Scientist: How does a small protein grip a site that combines the exposed backbone of a strand with a helix bearing both greasy and charged side chains?

Colleague: It has to satisfy hydrogen bonds, cover nonpolar surface and accommodate the charges all at once. That is the problem posed here by a bacterial dTTP/UTP pyrophosphatase. Every structure and every change in binding we discuss is a prediction, not a measurement.

Scientist: The target's sequence is: MRKIVLASSSPRRKELLEKFGLSFTVDAGSFREDFSRGMEPHKLAREISLGKADAVARKHPDALIIGADTFIILANRIIGKPQTEEEAREMLQNISDNSHLVITGFTVIDTASGRIVSHSVETKVHIREISAEEIEAYIKTGEPLGKAGGYAIQGLGALFVEKIEGDYFNVVGLPMYALMNTLKEFGIQVL

The starting minibinder, 64 residues long, is: MNKITISPEMRKEYLEFREFFRQYLISQGVKNPEDYLRGLIPAETLEELEKMKKEYFEKFKKSQ

This is the structural model for those sequences.
């Protein structure tokens, strides 16, 4: 089995790879984004994921390196991570009774061959109306801070998600269906 | 356009530029070339690769 390196410090992405039975190590390098946020969202996600994978590629001369980046689109704008309770409140108000897109880009670099595959995946998330009381209670938990869109589908934020159209794991942090199909191209199979 | 494959040939050109730029930075007295190389990534097309090369030279020149 080829050596796999996850170029991400995300606990959610680590858990997803473990859930699907992959053996891998984690090596999250440093990558500085120099690209404009005005770039088309799918291309932006792919390029950031590529930069993350490439940042550690030289350290692993015979490996598959997986990089990824995820963000949310609401009303044609990229929604960031709230750094304050006020920002989280505004984000939750904006997604309430609405739908948004979750876009993840991932990149697989085969450092032995030099082959690179980069892919972006979109999932639509439908949020029910969230009362002002619920928003305040949710903010009090601390869960919204540092989460794109102000919520986490693996946590209490699941209670706001009415339905999704697409890959659930994409909303968690990696579109596992597309990723596992890409890994097949590099000789990785778990079934 | 949601899935892109970058060929070994494109990666080779990228790696050659990365090494050239590292040596250029060293020649300019930069002690930590990696500070300038961190955002440099393989491009999807030759056009994008050429644009990236220009941007990195301009970014470095402006920082001097």
């Amino acid at each position: 089995m080829r050596k796999i390196v996850l170029a991400s410090s995300s606990p959610r992405r680590k858990e997803l790879l473990e859930k699907f039975g992959l053996s891998f190590t984690v090596d999250a390098g440093s990558f500085r984004e120099d690209f404009s946020r005005g770039m088309e969202p799918h291309k932006l996600a792919r390029e950031i994921s590529l930069g993350k994978a490439d940042a550690v590629a030289r350290k692993h001369p015979d490996a598959l390196i997986i990089g990824a980046d995820t963000f949310i689109i609401l009303a044609n704008r990229i929604i960031g991570k709230p750094q304050t309770e006020e920002e989280a409140r505004e984000m939750l108000q904006n997604i309430s009774d609405n739908s948004h897109l979750v876009i993840t880009g991932f990149t697989v670099i085969d450092t032995a061959s030099g082959r690179i595959v980069s892919h972006s995946v979109e999932t639509k998330v439908h949020i029910r109306e969230i009362s002002a009381e619920e928003i305040e209670a949710y903010i009090k938990t601390g869960e919204p801070l540092g989460k794109a869109g102000g919520y986490a589908i693996q946590g209490l934020g699941a209670l706001f998600v009415e339905k999704i159209e697409g890959d659930y794991f994409n909303v968690v942090g990696l579109p596992m269906y597309a990723l596992m199909n890409t890994l097949k191209e590099f000789g990785i199979q778990v079934l | 356009m949601n899935k892109i494959t970058i060929s070994p040939e494109m990666r080779k050109e990228y790696l050659e530029f990365r090494e050239f730029f590292r040596q250029y930075l060293i020649s300019q007295g930069v002690k930590n070339p990696e500070d300038y190389l961190r955002g440099l990534i393989p491009a999807e097309t030759l056009e994008e690769l050429e644009k990236m090369k220009k941007e990195y030279f301009e970014k470095f020149k402006k920082s001097q």

How do they meet?

Colleague: The binder's strand pairs with the target's, making backbone hydrogen bonds to target I116, S118 and S120. Its first helix and a later loop lie against target L50, D54 and their neighbours.

Scientist: The first step is T5V, in the binder's strand. What happens?

Colleague: It is predicted to impair binding. Threonine and valine both merely graze target I116 and V117, so the local contacts explain little. Elsewhere, binder Y14 loses its hydrogen bond to target D54, and binder I41 leaves target L50. The starting design stays.

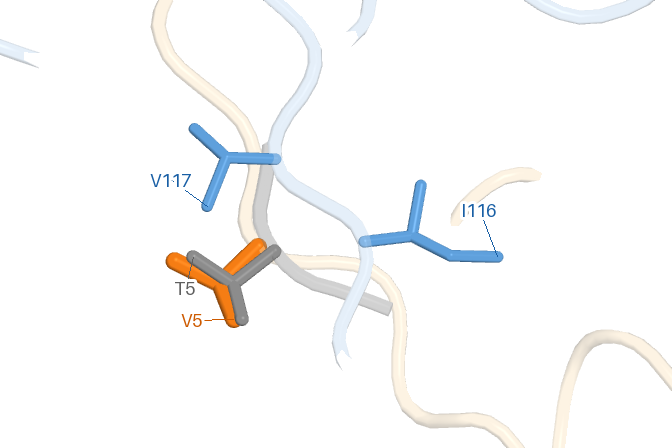
T5V beside target I116 and V117, with the old side chain gray, the new one orange and target residues blue. Only one of the repeated predictions is pictured each time, with dashes for its possible hydrogen bonds; the description keeps to bonds found in a majority of the models.

Scientist: What about I41V, in the binder's loop?

Colleague: That is predicted to boost binding greatly. Isoleucine rests against target F31, F35, E47 and L50, while valine, one carbon smaller, keeps only L50. Binder R11 also loses its salt bridge to target D54. Perhaps the smaller side chain seats the loop more comfortably, but the contacts alone don't explain the gain. This becomes the best design so far.

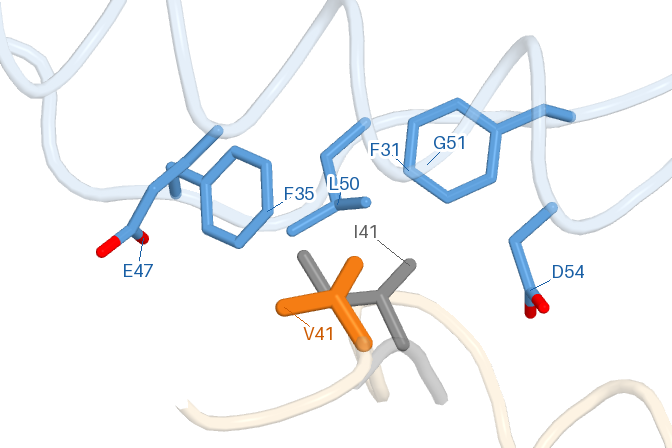
I41V with target F31, F35, E47 and L50.

Scientist: And T5V, now that V41 is in place?

Colleague: It is predicted to be strongly deleterious. Position 5 remains at the fringe of the interface, but the binder shifts, drawing its I4 off target S118 and its P8 off target S113 and R115. The mutation is dropped.

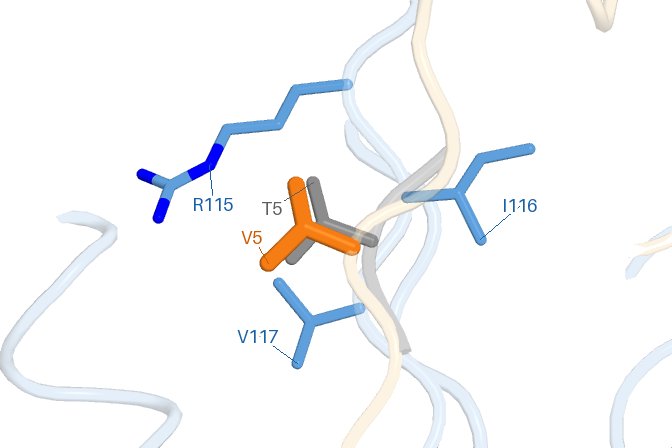
T5V beside target R115, I116 and V117.

Scientist: How does R11Q, in the binder's first helix, fare?

Colleague: It is predicted to diminish binding sharply. Arginine lies along target I109, G114 and I116, whereas the glutamine variant cannot be placed reliably on the target. With the salt bridge already gone, the arginine's value may lie in its long reach across this largely nonpolar patch.

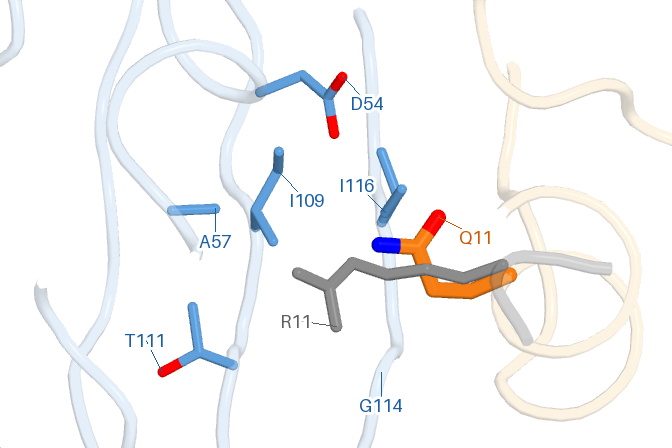
R11Q with target I109, G114, I116 and their neighbours.

Scientist: Back in the loop, what does P42L do?

Colleague: It is predicted to impair binding severely. Proline nestles against target L50, D54 and I116, spanning helix and strand. Leucine meets only L50, and binder V41 loses its own hold on that residue. The rigid ring probably shapes the loop so that both positions fit.

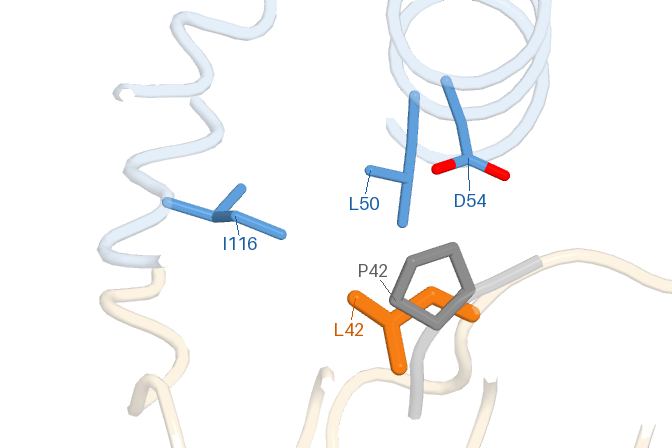
P42L with target L50, D54 and I116.

Scientist: Suppose M1R, at the binder's tip, comes with L15P in its first helix.

Colleague: The pair is predicted to be highly deleterious. Beforehand, binder M1 has a backbone hydrogen bond to target R46, and L15 brushes target R58. Afterwards, no dependable arrangement emerges. Proline tends to break helices, which makes it a suspect, but this step cannot separate the mutations.

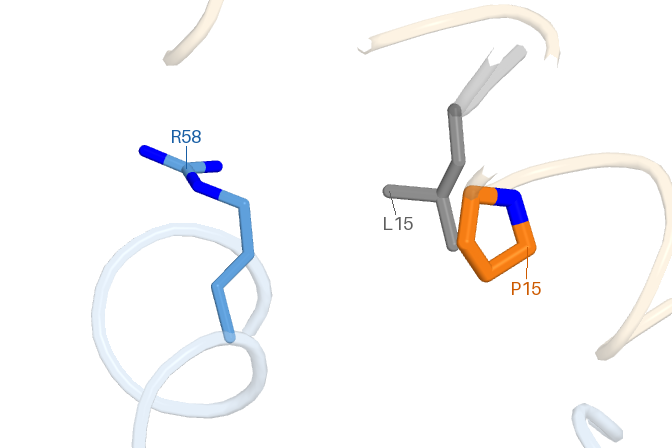
L15P near target R58, with the variant laid onto the earlier design's pose.

Scientist: What if R11Q is combined with the loop mutation R38K?

Colleague: Together they are predicted to diminish binding greatly. Glutamine keeps target G114 but misses I109 and I116, consistent with its shorter reach. Binder R38 leans on target R32 and forms a salt bridge with target D34, while lysine only skims R32. Either loss could contribute, and I41V is still the only mutation carried forward.

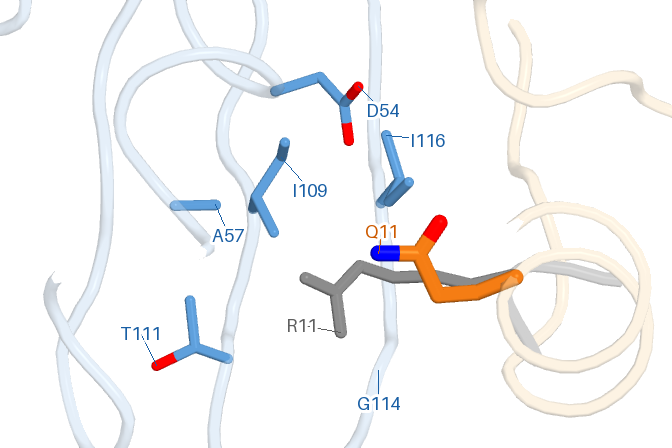
R11Q amid target A57, I109, G114 and I116.

Scientist: And T5V together with E13K, in the first helix?

Colleague: That combination is predicted to improve binding, and both mutations join the best design so far. The contacts offer no clear reason. Position 5 still grazes target R115, I116 and V117, position 13 has no lasting contact either way, and binder M1 and N2 lose hydrogen bonds to target R46 and H42. Since T5V alone is unfavorable in the same design, E13K appears to make the difference, perhaps through the binder's own helix or overall charge.

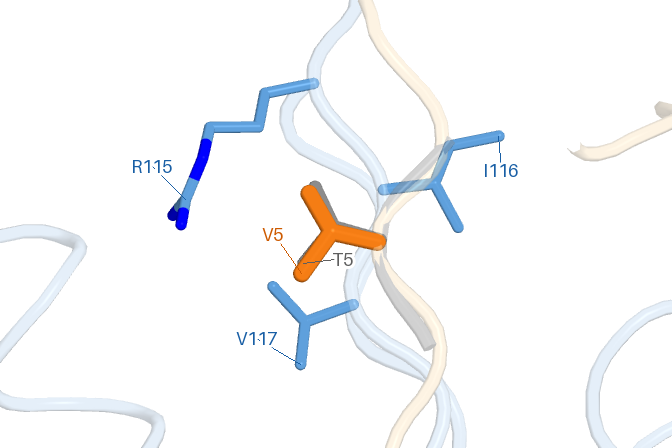
T5V alongside target R115, I116 and V117.

Scientist: What comes of Y14R with R18A, along that same helix?

Colleague: They are predicted to impair binding markedly. Tyrosine lies against target D54 and hydrogen-bonds to it. Arginine might seem a natural partner for that acid, yet it only brushes target L50. Alanine gives up binder R18's contact with target R58, and the binder shifts. Neither mutation can be blamed alone.

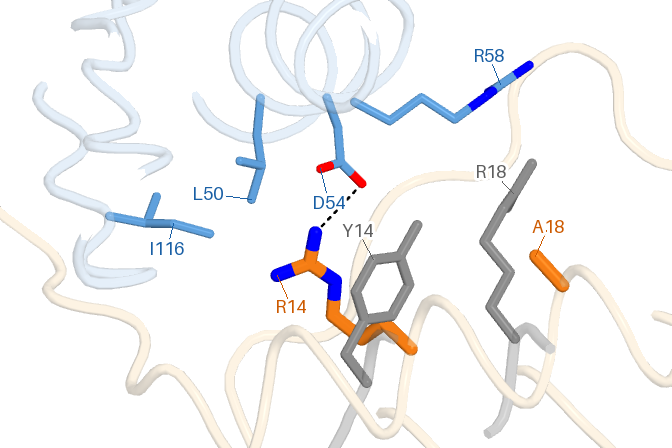
Y14R and R18A with target L50, D54, R58 and I116.

Scientist: In the binder's strand, how about K3A with I4L?

Colleague: This step is predicted to be deleterious. Lysine lies across target V117 and H119 and forms a salt bridge with target E185, which alanine cannot do. Leucine preserves position 4's backbone pairing and contact with target S118. That points toward the missing lysine, though it is not isolated here.

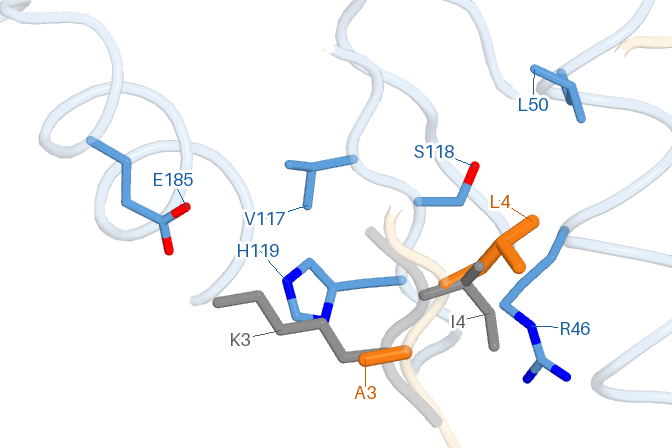
K3A and I4L with target V117, S118, H119 and E185.

Scientist: And N2S with K3L?

Colleague: These are predicted to diminish binding. Serine keeps the backbone pairing with target S120 but lacks asparagine's additional hydrogen bond there. Leucine holds target H119 while losing V117 and E185. Lysine may suit this spot because it offers both a greasy stem and a charged tip.

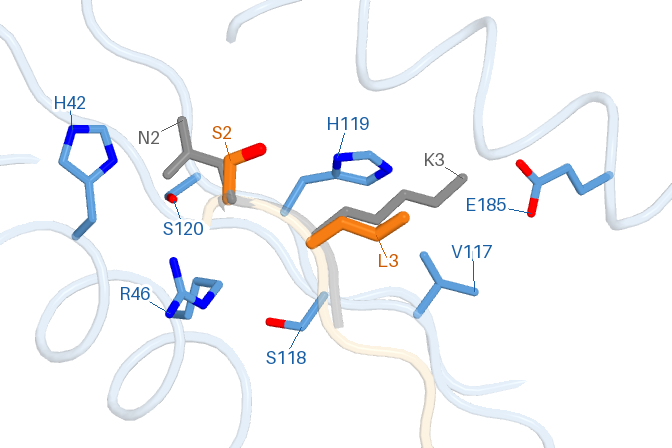
N2S and K3L with target V117, H119, S120 and E185.

Scientist: What does P8N do, early in the first helix?

Colleague: It is predicted to impair binding heavily. Proline fits against target S113, G114 and R115, where a loop runs into the strand. Asparagine only skims S113 and G114, and binder R11 loses target I109. A compact ring plausibly fits this turn and positions the helix better than a flexible polar residue.

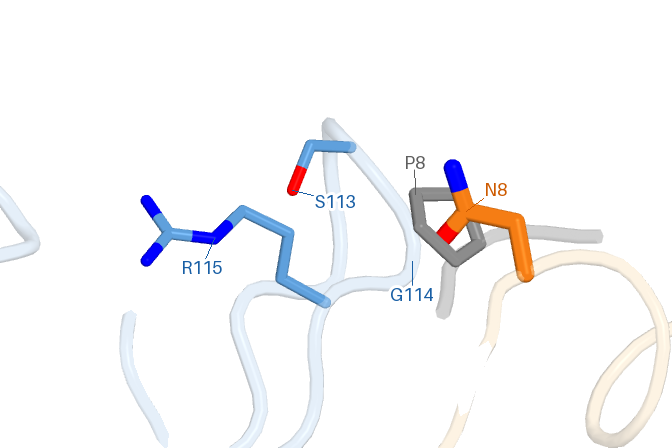
P8N beside target S113, G114 and R115.

Scientist: What about a charge in the strand, with I4E?

Colleague: That is predicted to be strongly deleterious. Isoleucine sits against target S118 and pairs with its backbone, but the glutamate variant has no trustworthy placement, so its contacts are unknown. Glutamate's weaker preference for strands may play a part.

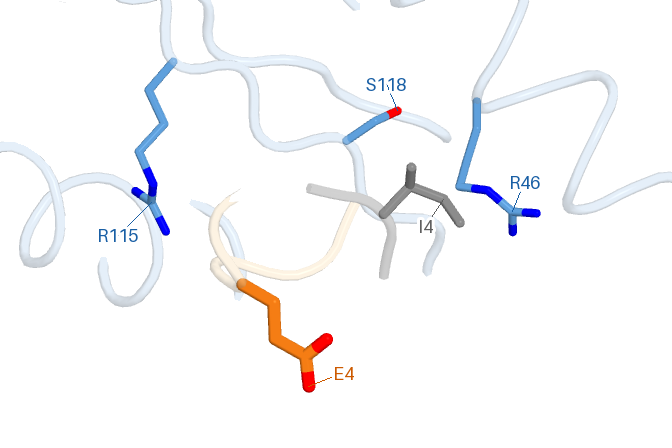
I4E near target R46, R115 and S118, with the variant laid onto the earlier design's pose.

Scientist: How does R11K turn out?

Colleague: It is predicted to diminish binding substantially. Lysine retains target G114 and I116 but misses I109, and binder R18 comes away from target R58. Positive charge alone seems insufficient. Both lysine and glutamine lack arginine's length and broad, flat end.

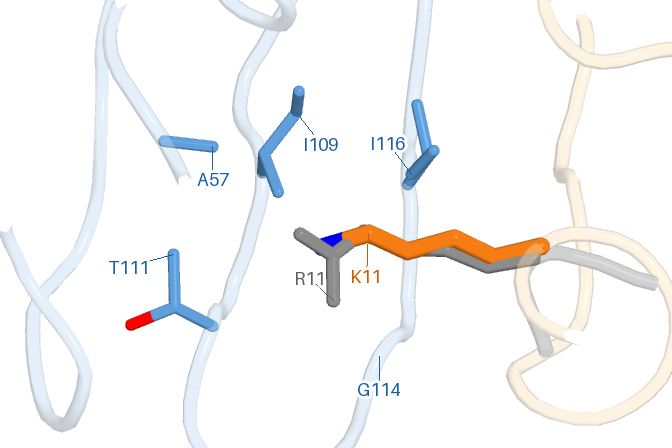
R11K with target I109, G114 and I116.

Scientist: And K3L with V5I, both in the strand?

Colleague: The pair is predicted to impair binding severely. It removes the lysine that engages target V117, H119 and E185, and enlarges a residue on the fringe. The resulting complex is too uncertain to read contacts from or to apportion blame.

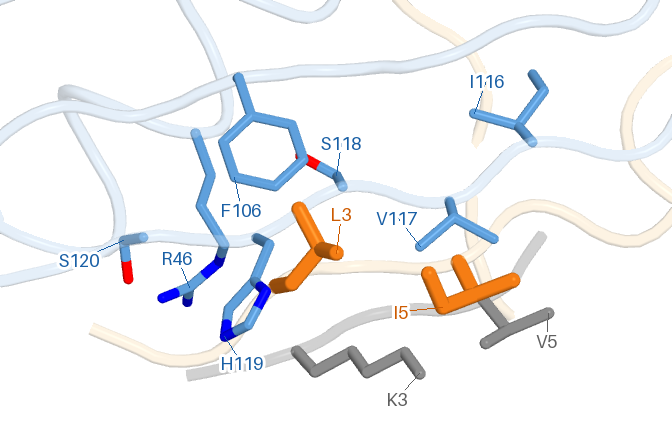
K3L and V5I near target I116, V117 and H119, with the variant laid onto the earlier design's pose.

Scientist: What happens with R18W, in the first helix?

Colleague: It is predicted to be highly deleterious. Binder R18 rests against target R58 despite their like charges, whereas tryptophan finds no stable contact. Arginines can stack their flat ends, which may be why neither tryptophan nor the earlier alanine reproduces that contact.

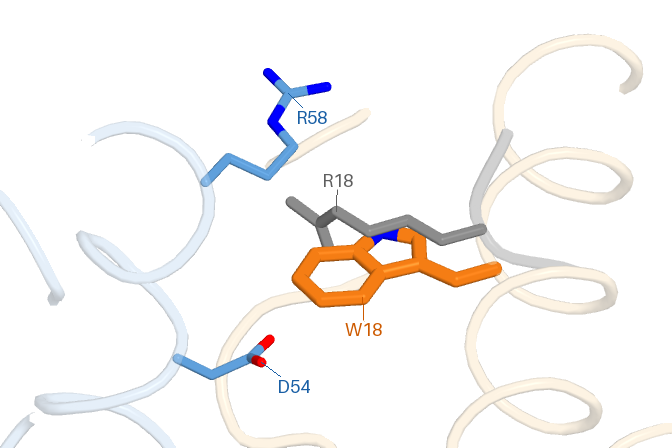
R18W with target D54 and R58.

Scientist: Suppose histidine enters both strand and loop, with I4H and R38H.

Colleague: That is predicted to be roughly neutral. Binder H4 keeps the backbone pairing with target S118, and now rests on target R46 and hydrogen-bonds to it. Binder H38 stays against target R32 without the like charge. Meanwhile, binder N2 trades a hydrogen bond to target S120 for one to target H42. Gains and losses may cancel, and the best design so far is unchanged.

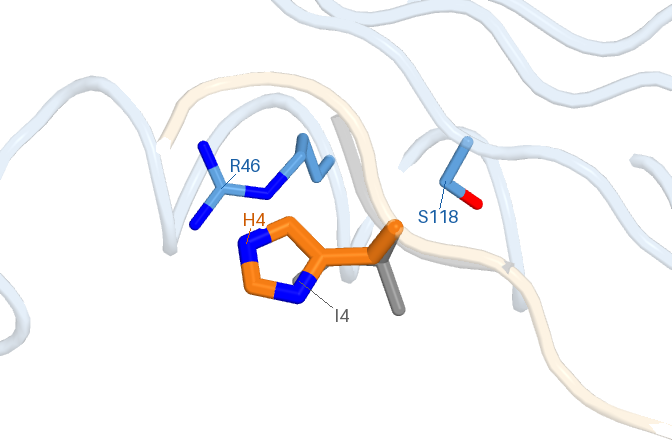
I4H with target R46 and S118.

Scientist: What about I4V with G39K, in the loop?

Colleague: They are predicted to diminish binding greatly. Valine keeps the backbone pairing but leans on target R46 instead of S118. Glycine lightly touches target D34 and F35, whereas lysine brushes target F31 and R32. Losing glycine's flexibility or adding charge near R32 could be costly, but valine's share is unknown.

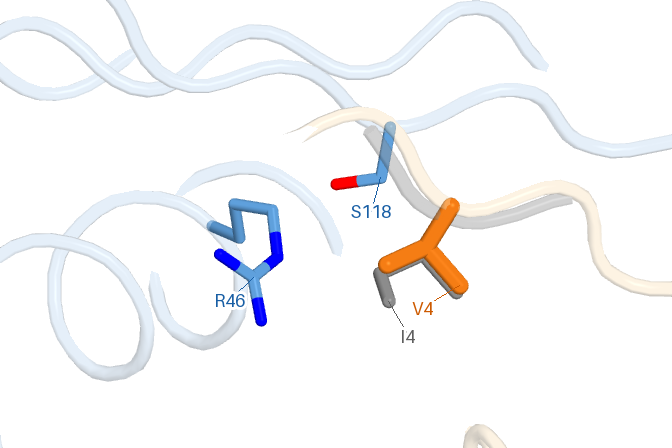
I4V with target R46 and S118.

Scientist: Which design comes out best overall?

Colleague: The one carrying T5V, E13K and I41V, which is predicted to bind far better than the start and has a confidently modelled interface. Its sequence is: MNKIVISPEMRKKYLEFREFFRQYLISQGVKNPEDYLRGLVPAETLEELEKMKKEYFEKFKKSQ

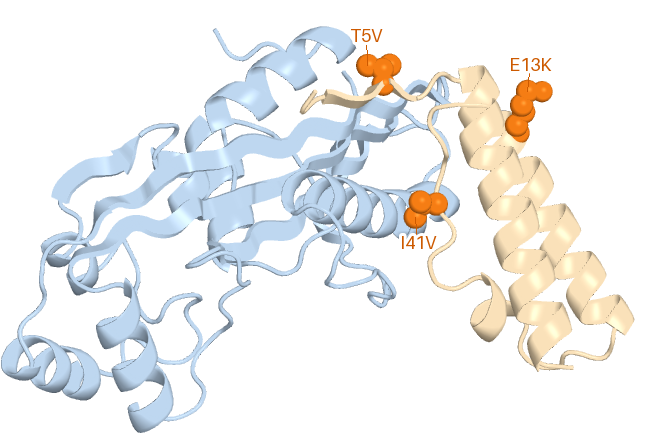
The whole final complex, with the target pale blue, the binder pale orange and side chains that differ from the start as orange spheres.

Scientist: So what does this target want from a binder?

Colleague: The predictions favor backbone pairing from binder N2, I4 and I6 to target S120, S118 and I116, with a long, positive K3 reaching target E185. In the binder's helix, they favor a compact P8 at the target's turn, arginine at 11 stretching to target I109, tyrosine at 14 hydrogen-bonding to target D54, and arginine at 18 against target R58. In its loop, they favor a small, nonpolar V41 and a rigid P42 over target L50. Valine at 5 is favored only alongside K13.

They argue against shortening binder R11, replacing either interface proline, or placing glutamate at 4 or tryptophan at 18. From paired mutations, and so less certainly, they also discourage losing binder K3, Y14 or G39, or putting proline in mid-helix. Across this site, extra bulk or extra contacts do not guarantee better predicted binding.